# Reading the interface between a minibinder and a bacterial HTH-like protein

A tyrosine near the end of the target chain was the landmark of this binding site, with several binder side chains gathered around its ring. The target was a bacterial HTH-like domain-containing protein, and the binder was a helical miniprotein of 71 residues.

Target sequence: MTENELGKILREMYDNAPAGDKVANVHLFGVKYASILLENDINLKEIINASGLKPSYVTEISNGIKLSKYVILKC

Starting binder sequence: SEAARRLEEALRTNPLGREFLEKAPGSVQALKIIMVAQESKEAGLAAAEEFFAGDPNYEKFVASFKKFFLE

Predicted complex (target, then binder):
Amino acid sequence: MTENELGKILREMYDNAPAGDKVANVHLFGVKYASILLENDINLKEIINASGLKPSYVTEISNGIKLSKYVILKC
Amino acid sequence: SEAARRLEEALRTNPLGREFLEKAPGSVQALKIIMVAQESKEAGLAAAEEFFAGDPNYEKFVASFKKFFLE
Repeated sequence: MTENELGKILREMYDNAPAGDKVANVHLFGVKYASILLENDINLKEIINASGLKPSYVTEISNGIKLSKYVILKC
Repeated sequence: SEAARRLEEALRTNPLGREFLEKAPGSVQALKIIMVAQESKEAGLAAAEEFFAGDPNYEKFVASFKKFFLE
């Protein structure tokens, strides 16, 4: 998967997040895609650029990747 | 569920996990729901619907959750 494809997914997840916690779905994005992001040396800044979100959300993707260590997802 | 209990226990044992429990409880709850869904898709969907039932973005969130975590 490319950074552009991942950015579109991130934007969709962000737009659909709970109204009281938009960051929740950024964290979930990091959890779901952690393997792809780590194994393919994906550039998180490029994902943010493609998503149209503020650059500060790079930290929240990274936090989601860190959270993935506590969750084993089938996908 | 046992999986959800183990997640909370694991988060309490390190500083980053404790920060998430304090500052991002919505993310922690979403992760617990995903762990339930790994045991049963029906149970996971029911938990998501129950937990977020009062949220004004509830329907969009449930649809997104189904798309990215159940399908």

Beyond Y70, the target offered a nonpolar patch around L28, V31, L67 and V71, a surface formed by I9, E12, M13 and K32, and a loop running from A17 to D21. All structures and outcomes here came from computational prediction, and none was confirmed by experiment. Each variant was built on the running best, initially the starting binder, and compared with it. Swaps always refer to binder residues.

## 1. L7A

L7, in the binder's first helix, rested against target Y70. Shortening it to alanine was disfavored by the calculation, and the swap was dropped. No reliable pose emerged, but a lone methyl group probably could not cover the ring as leucine had.

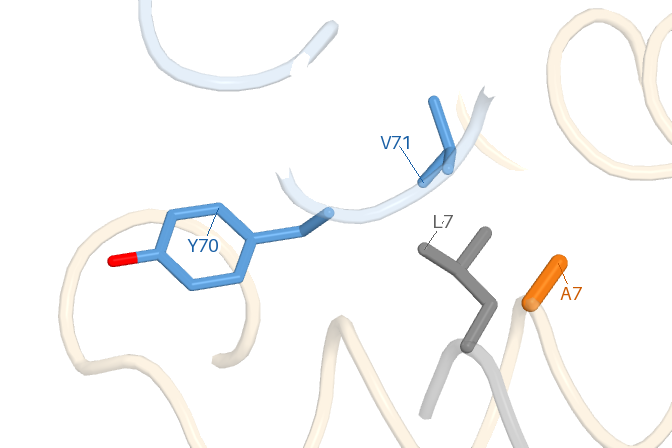
L7A near target Y70 and V71, with the old side chain in gray, the new one in orange and target residues in blue. The close-ups each come from a single predicted structure, whose polar contacts are dashed; the discussion ignores those that don't recur across predictions.

## 2. S27V+F68V

Binder S27, in helix 3, touched target A24 and hydrogen-bonded to target H27. Binder F68, in helix 5, lay against target I9, E12, M13 and K32. The two valines brought a large predicted loss and were discarded. The binder's placement became uncertain. Valine has neither serine's hydroxyl nor phenylalanine's reach, so either swap could have contributed.

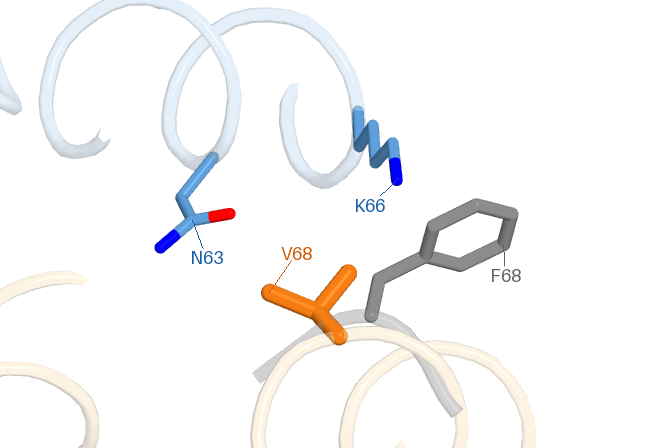
F68V with target N63 and K66, the old binder overlaid on the new pose.

## 3. L11A+F68L

Binder L11 met target Y70 from helix 1, while binder F68 filled the surface around target M13. This variant underperformed badly in silico and was set aside, with no trustworthy model of its contacts. Both swaps kept nonpolar character but removed volume, plausibly loosening two separate parts of the interface.

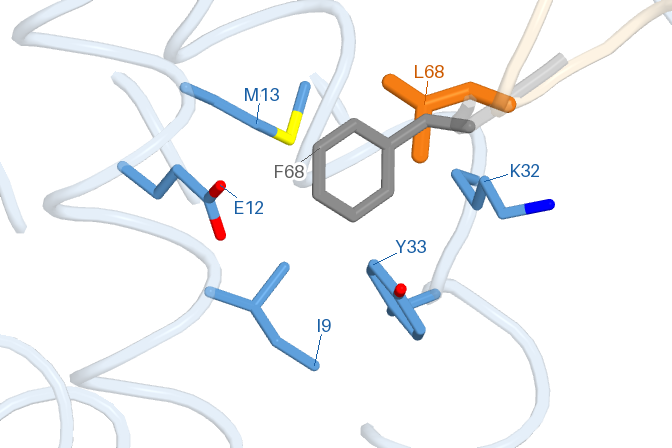
F68L among target I9, E12, M13, K32 and Y33.

## 4. L7E+A30S

Binder L7 leaned on target Y70, and binder A30, in helix 3, on target L28. The calculation strongly disfavored the pair, so the starting design stayed in place. The complex could not be modelled with confidence. A carboxylate and a hydroxyl both pay to shed water, and these largely nonpolar contacts may have offered little in return.

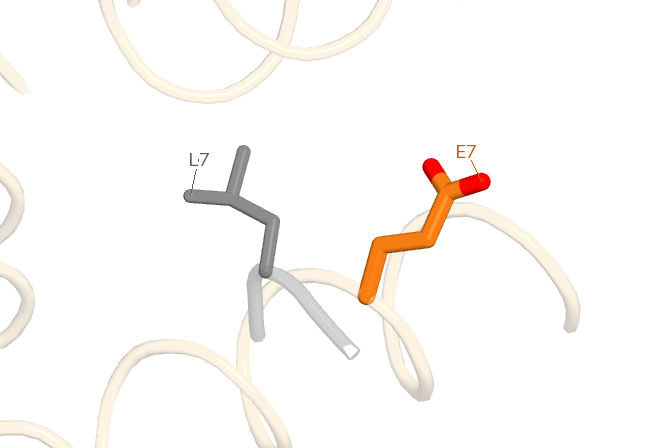
L7E with the old binder overlaid on the new pose and no target residue near enough to draw.

## 5. L11Y+A30L

Here two binder residues grew: L11, which touched target Y70, and A30, which touched target L28. The result was a predicted loss, and neither swap was kept. Binder L30 still met target L28, but binder Y11 left Y70 and only grazed target L67. Packing also disappeared between binder S27 and target H27, and between binder L31 and target L67. The added bulk may have nudged the binder out of position.

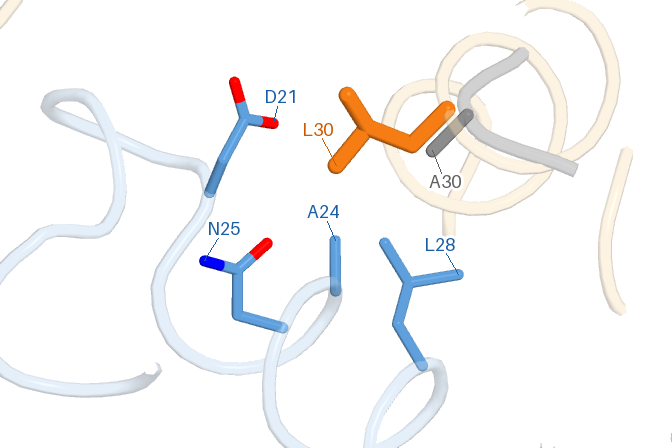
A30L beside target D21, A24, N25 and L28.

## 6. L31M+S64F

Binder L31 reached from helix 3 into the patch of target L28, V31, L67 and V71, and binder S64, in helix 5, touched target N16. A large predicted loss ruled this variant out and left no dependable pose. Flexible methionine might have filled the patch less snugly, or phenylalanine might have crowded target N16. The pairing could not distinguish these possibilities.

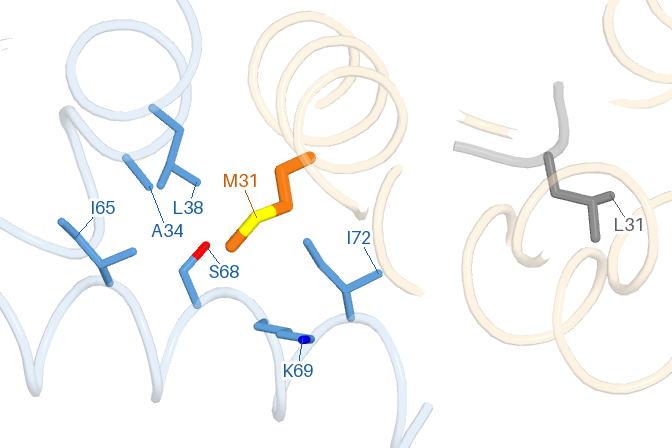
L31M with target A34, L38, I65, S68, K69 and I72, the old binder overlaid on the new pose.

## 7. L31N

Binder L31 was then changed alone, at its seat among target L28, V31, L67 and V71. Asparagine was heavily disfavored by the calculation, and leucine stayed. No convincing arrangement of the two proteins was found. Because asparagine roughly shares leucine's branched shape, the likely problem was burying a polar amide among hydrocarbon side chains.

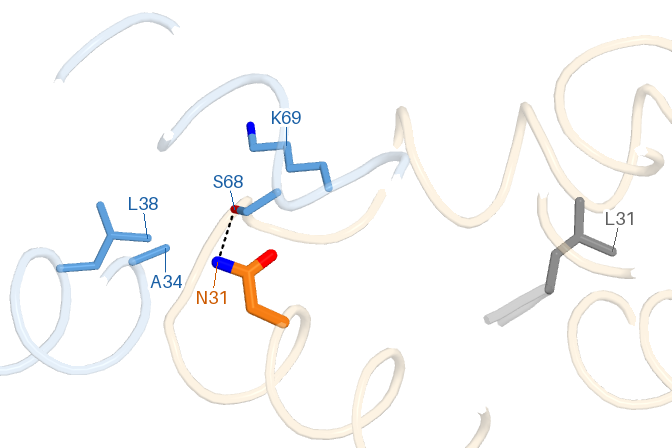
L31N with target A34, L38, S68 and K69, the old binder overlaid on the new pose.

## 8. L11F+F69M

Binder L11 contacted target Y70, and binder F69, in helix 5, bridged target M13, L28 and K32. The variant fell far behind in silico and was dropped. Its contacts were too uncertain to read. A new ring may have fitted poorly beside the target tyrosine, while methionine would lack the broad, rigid face of the ring it replaced.

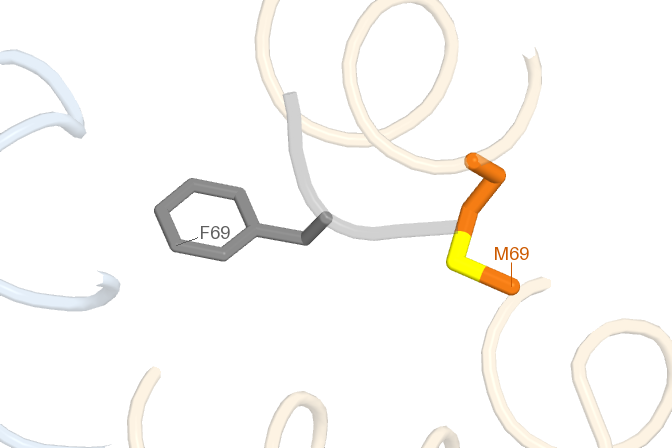
F69M with the old binder overlaid on the new pose and no target residue within drawing range.

## 9. S27T+F68N

Binder S27 hydrogen-bonded to target H27, and binder F68 covered target I9, E12, M13 and K32. These swaps produced a large predicted loss and were not retained. The pose was again unreliable. Threonine preserves a hydroxyl, whereas asparagine gives up an entire aromatic ring, making F68N the likelier cause on chemical grounds, although it was not tested alone.

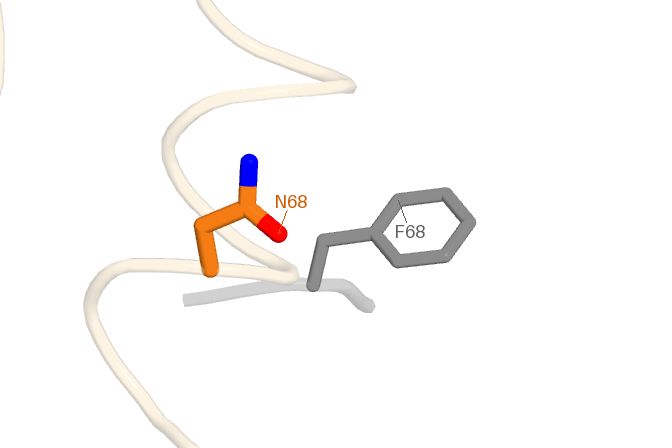
F68N with the old binder overlaid on the new pose and no target residue close enough to show.

## 10. L11F+F69Q

Binder L11, against target Y70, again became phenylalanine, while binder F69, against target M13, L28 and K32, became glutamine. The calculation strongly disfavored the combination, leaving the starting design as the running best. No credible pose resulted. Glutamine would be a poor partner for methionine and leucine, but both variants at binder position 69 included L11F, so that shared swap could also explain their losses.

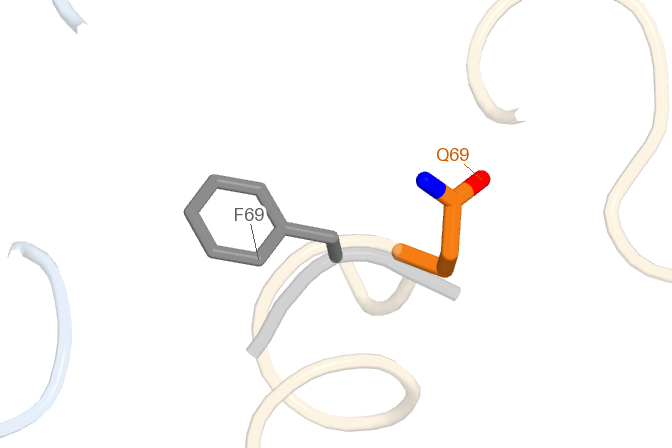
F69Q with the old binder overlaid on the new pose and no target residue near enough to appear.

## 11. F61S

Binder F61, in helix 5, set its ring against target P18 and N25 and made a backbone-to-backbone hydrogen bond with target N16. Serine gave a large predicted gain, and this variant became the running best.

Binder S61 kept the backbone bond and the contact with target P18, gave up target N25, and added a hydrogen bond from its hydroxyl to the backbone of target N16. A small polar side chain probably suited the exposed backbone at the entrance to the loop, and removing the ring may have relieved crowding.

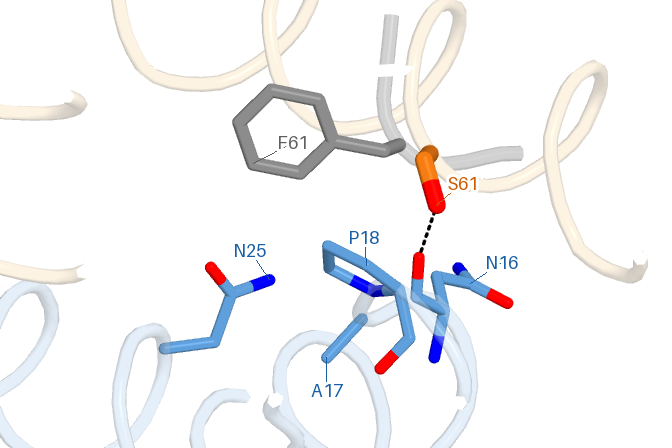
F61S beside target N16, A17, P18 and N25.

## 12. L31I+K60L

In the new running best, binder L31 touched target L28, V31 and L67, and binder K60, in helix 5, lay along target N16. The variant underperformed by a wide margin in silico and was discarded, its binding geometry unresolved. Isoleucine branches closer to the backbone than leucine, which may have spoiled the fit despite their equal size. K60L also placed a nonpolar side chain where the partner had been polar.

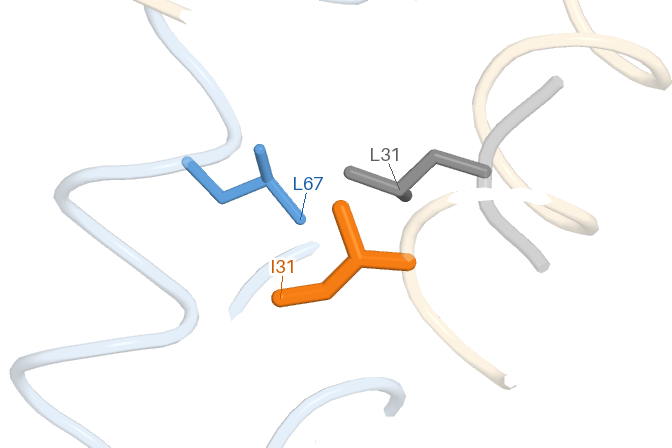
L31I with target L67, the old binder overlaid on the new pose.

## 13. D55Q

D55, in the binder loop before helix 5, touched target P18 and A19 and hydrogen-bonded to the backbone of target A19 and G20. Glutamine brought a predicted loss, so aspartate remained.

Binder Q55 kept only the contact with target P18. Elsewhere, binder I34 left target L28, binder P56 left target A19, and binder N57 lost its bond to the backbone of target D15. A short carboxylate readily accepts hydrogen bonds from neighboring backbone NH groups, and the longer, neutral amide probably could not reproduce that geometry.

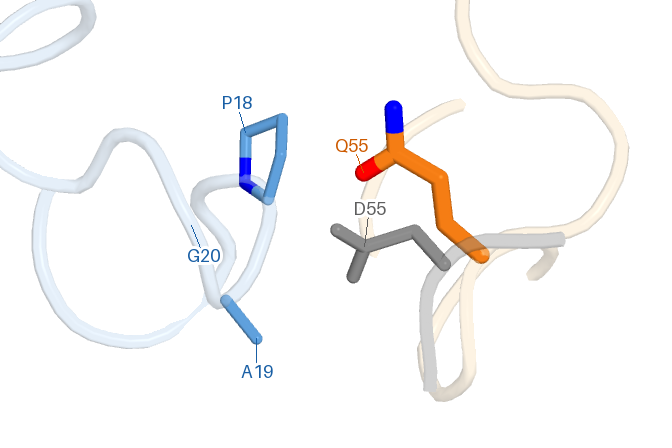
D55Q next to target P18, A19 and G20.

## 14. S27F+A30M

Both swaps fell on binder helix 3, where S27 touched target A24 and hydrogen-bonded to target H27, and A30 touched target L28. The calculation favored the pair, which joined F61S in the running best.

Binder F27 gave up the hydrogen bond but spread across target A24, H27, L28, V31 and L67, while binder M30 stayed on target L28. Target L67 gained contact with binder L16 and lost it with binder L31, and binder Q38 formed a bond to the backbone of target I72. Broader nonpolar coverage plausibly helped, though neither swap could be credited alone.

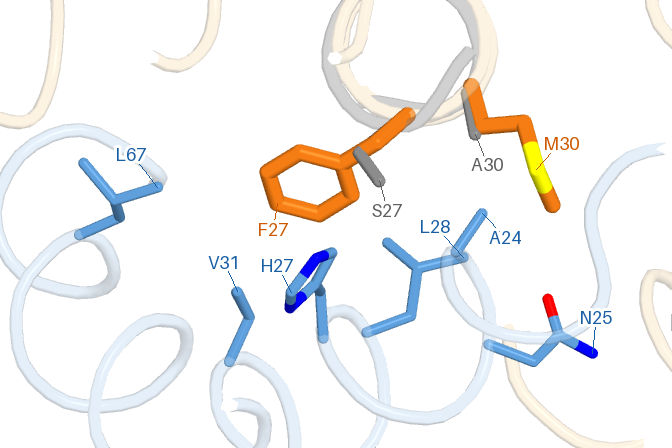
S27F+A30M with target A24, N25, H27, L28, V31 and L67.

## 15. F27N+S61N

Binder F27 covered target H27 and the adjoining nonpolar patch, while binder S61 bonded to the backbone of target N16. Asparagine at both positions caused a large predicted loss and was rejected.

Binder N27 touched target A24 and hydrogen-bonded to target H27, but binder N61 only brushed target N16, A17 and P18, without serine's hydrogen bonds. Binder D55 also lost its bond to target G20. The larger amide may have unsettled the grip on the loop, with the missing ring at binder position 27 a possible added cost.

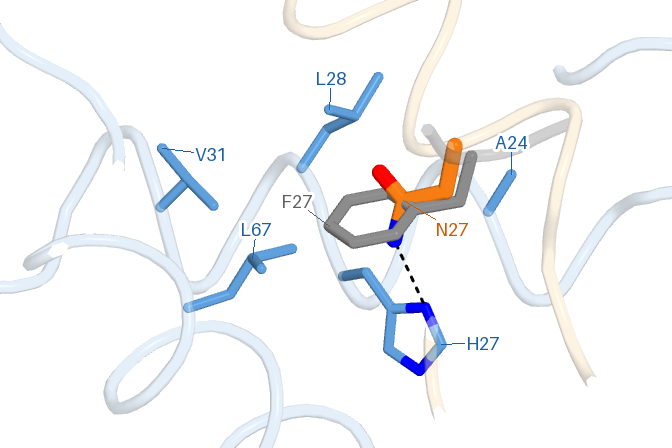
F27N with target A24, H27, L28, V31 and L67.

## 16. A10W+F68A

Binder A10, in helix 1, touched target Y70, and binder F68 sat among target I9, E12, M13 and K32. This pair was strongly disfavored by the calculation and went no further.

Binder W10 lay against target L67 and Y70 and hydrogen-bonded to the tyrosine, while binder N14 lost its packing there. Binder A68 retained only a backbone hydrogen bond to target K32. The tryptophan's new contacts apparently could not offset the vacated surface, although its own bulk may also have hurt.

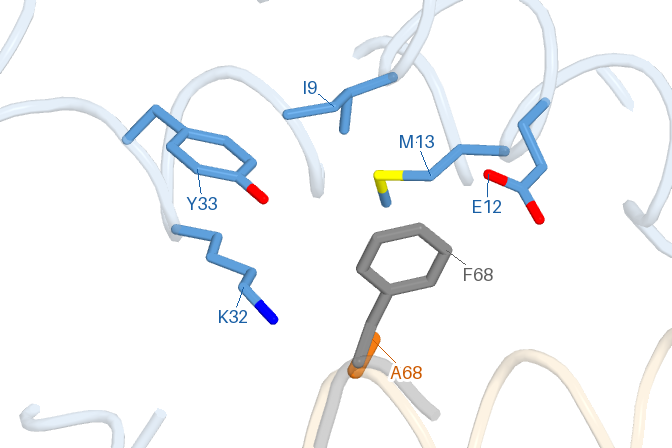
F68A among target I9, E12, M13, K32 and Y33.

## 17. N14D+F27S

Binder N14, in the loop after helix 1, touched and hydrogen-bonded to target Y70. Binder F27, spanning target A24, H27, L28, V31 and L67, returned to serine. The variant outperformed the running best in silico and replaced it, with M30 and S61 carried along.

Binder D14 kept both interactions with target Y70, and the backbone of binder G17 added a hydrogen bond to it. Binder S27 recovered its bond to target H27, and target L67 switched back from binder L16 to binder L31. Aspartate may have been a better acceptor for the tyrosine hydroxyl, but the swaps were not separated. The result did show that a ring at binder position 27 was dispensable in this setting.

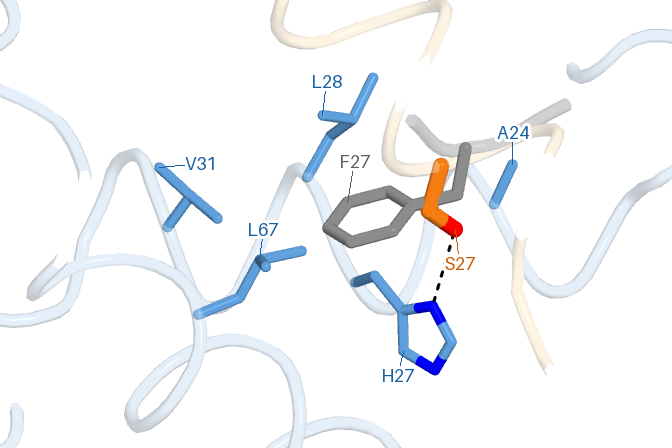
F27S with target A24, H27, L28, V31 and L67.

## 18. L31G+S64A

Binder L31 occupied the patch of target L28, V31, L67 and V71, whereas binder S64 only skimmed target M13, N16 and N25. A large predicted loss followed, and both swaps were dropped.

Binder G31 scarcely reached target L67 and V71, and binder A64 had no consistent partner. Binder D55 also ended up near the like-charged target D21. Glycine probably left a cavity and made the helix less stable, consistent with the earlier sensitivity of position 31, though S64A may have contributed.

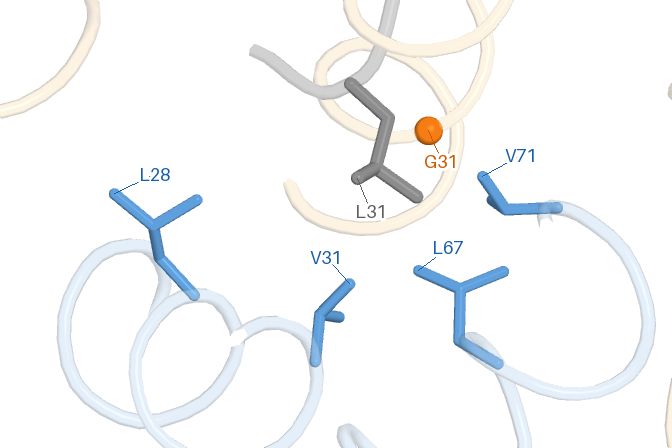
L31G facing target L28, V31, L67 and V71.

## 19. G17S+M35L

Binder G17, in helix 2, hydrogen-bonded through its backbone to target Y70, and binder M35, in helix 3, rested on target V71. The variant underperformed sharply in silico, so the running best was unchanged.

Binder S17 bonded to target Y70 through its side chain instead, and binder L35 still met target V71. Binder F20 shifted from target K66 toward H27, and binder Q38 lost its contact with target L73 and its bond to the backbone of target K74. These changes suggested a shifted fit but did not fully explain so large a loss.

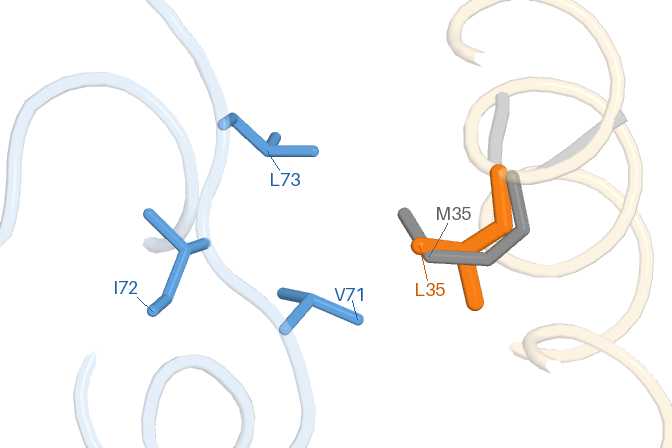
M35L beside target V71, I72 and L73.

## The overall best design

Variant 17 ranked highest, a large predicted gain over the start. Its net swaps were N14D+A30M+F61S.

Final binder sequence: SEAARRLEEALRTDPLGREFLEKAPGSVQMLKIIMVAQESKEAGLAAAEEFFAGDPNYEKSVASFKKFFLE

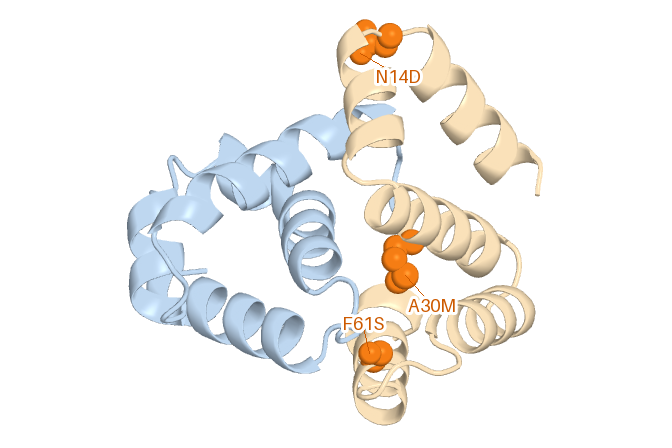
The final complex, with the target in pale blue, the binder in pale orange and side chains that differ from the start as orange spheres.

## What this target wants from a binder

The predictions favored a nonpolar center built on leucine at binder position 31, facing target L28, V31, L67 and V71 and flanked by binder M30, I34 and M35. They also favored keeping binder F68 and F69 against the surface around target M13 and K32. Every variant that replaced binder L31, F68 or F69 suffered a large predicted loss, although only L31N was tested alone.

At the target loop, the calculation preferred short polar side chains able to bond to backbone: serine at binder position 61 for target N16, and aspartate at binder position 55 for target A19 and G20. Single swaps supported both preferences.

Around target Y70, the favored design combined packing by binder L7 and L11 with hydrogen bonds from binder D14 and the G17 backbone. Binder position 27 appeared in favored variants as both serine and phenylalanine, so its preference remained open.

The predictions argued against shrinking the main nonpolar side chains or making them polar, against longer or bulkier residues facing the target loop, and against assuming that a chemically similar replacement would fit as well.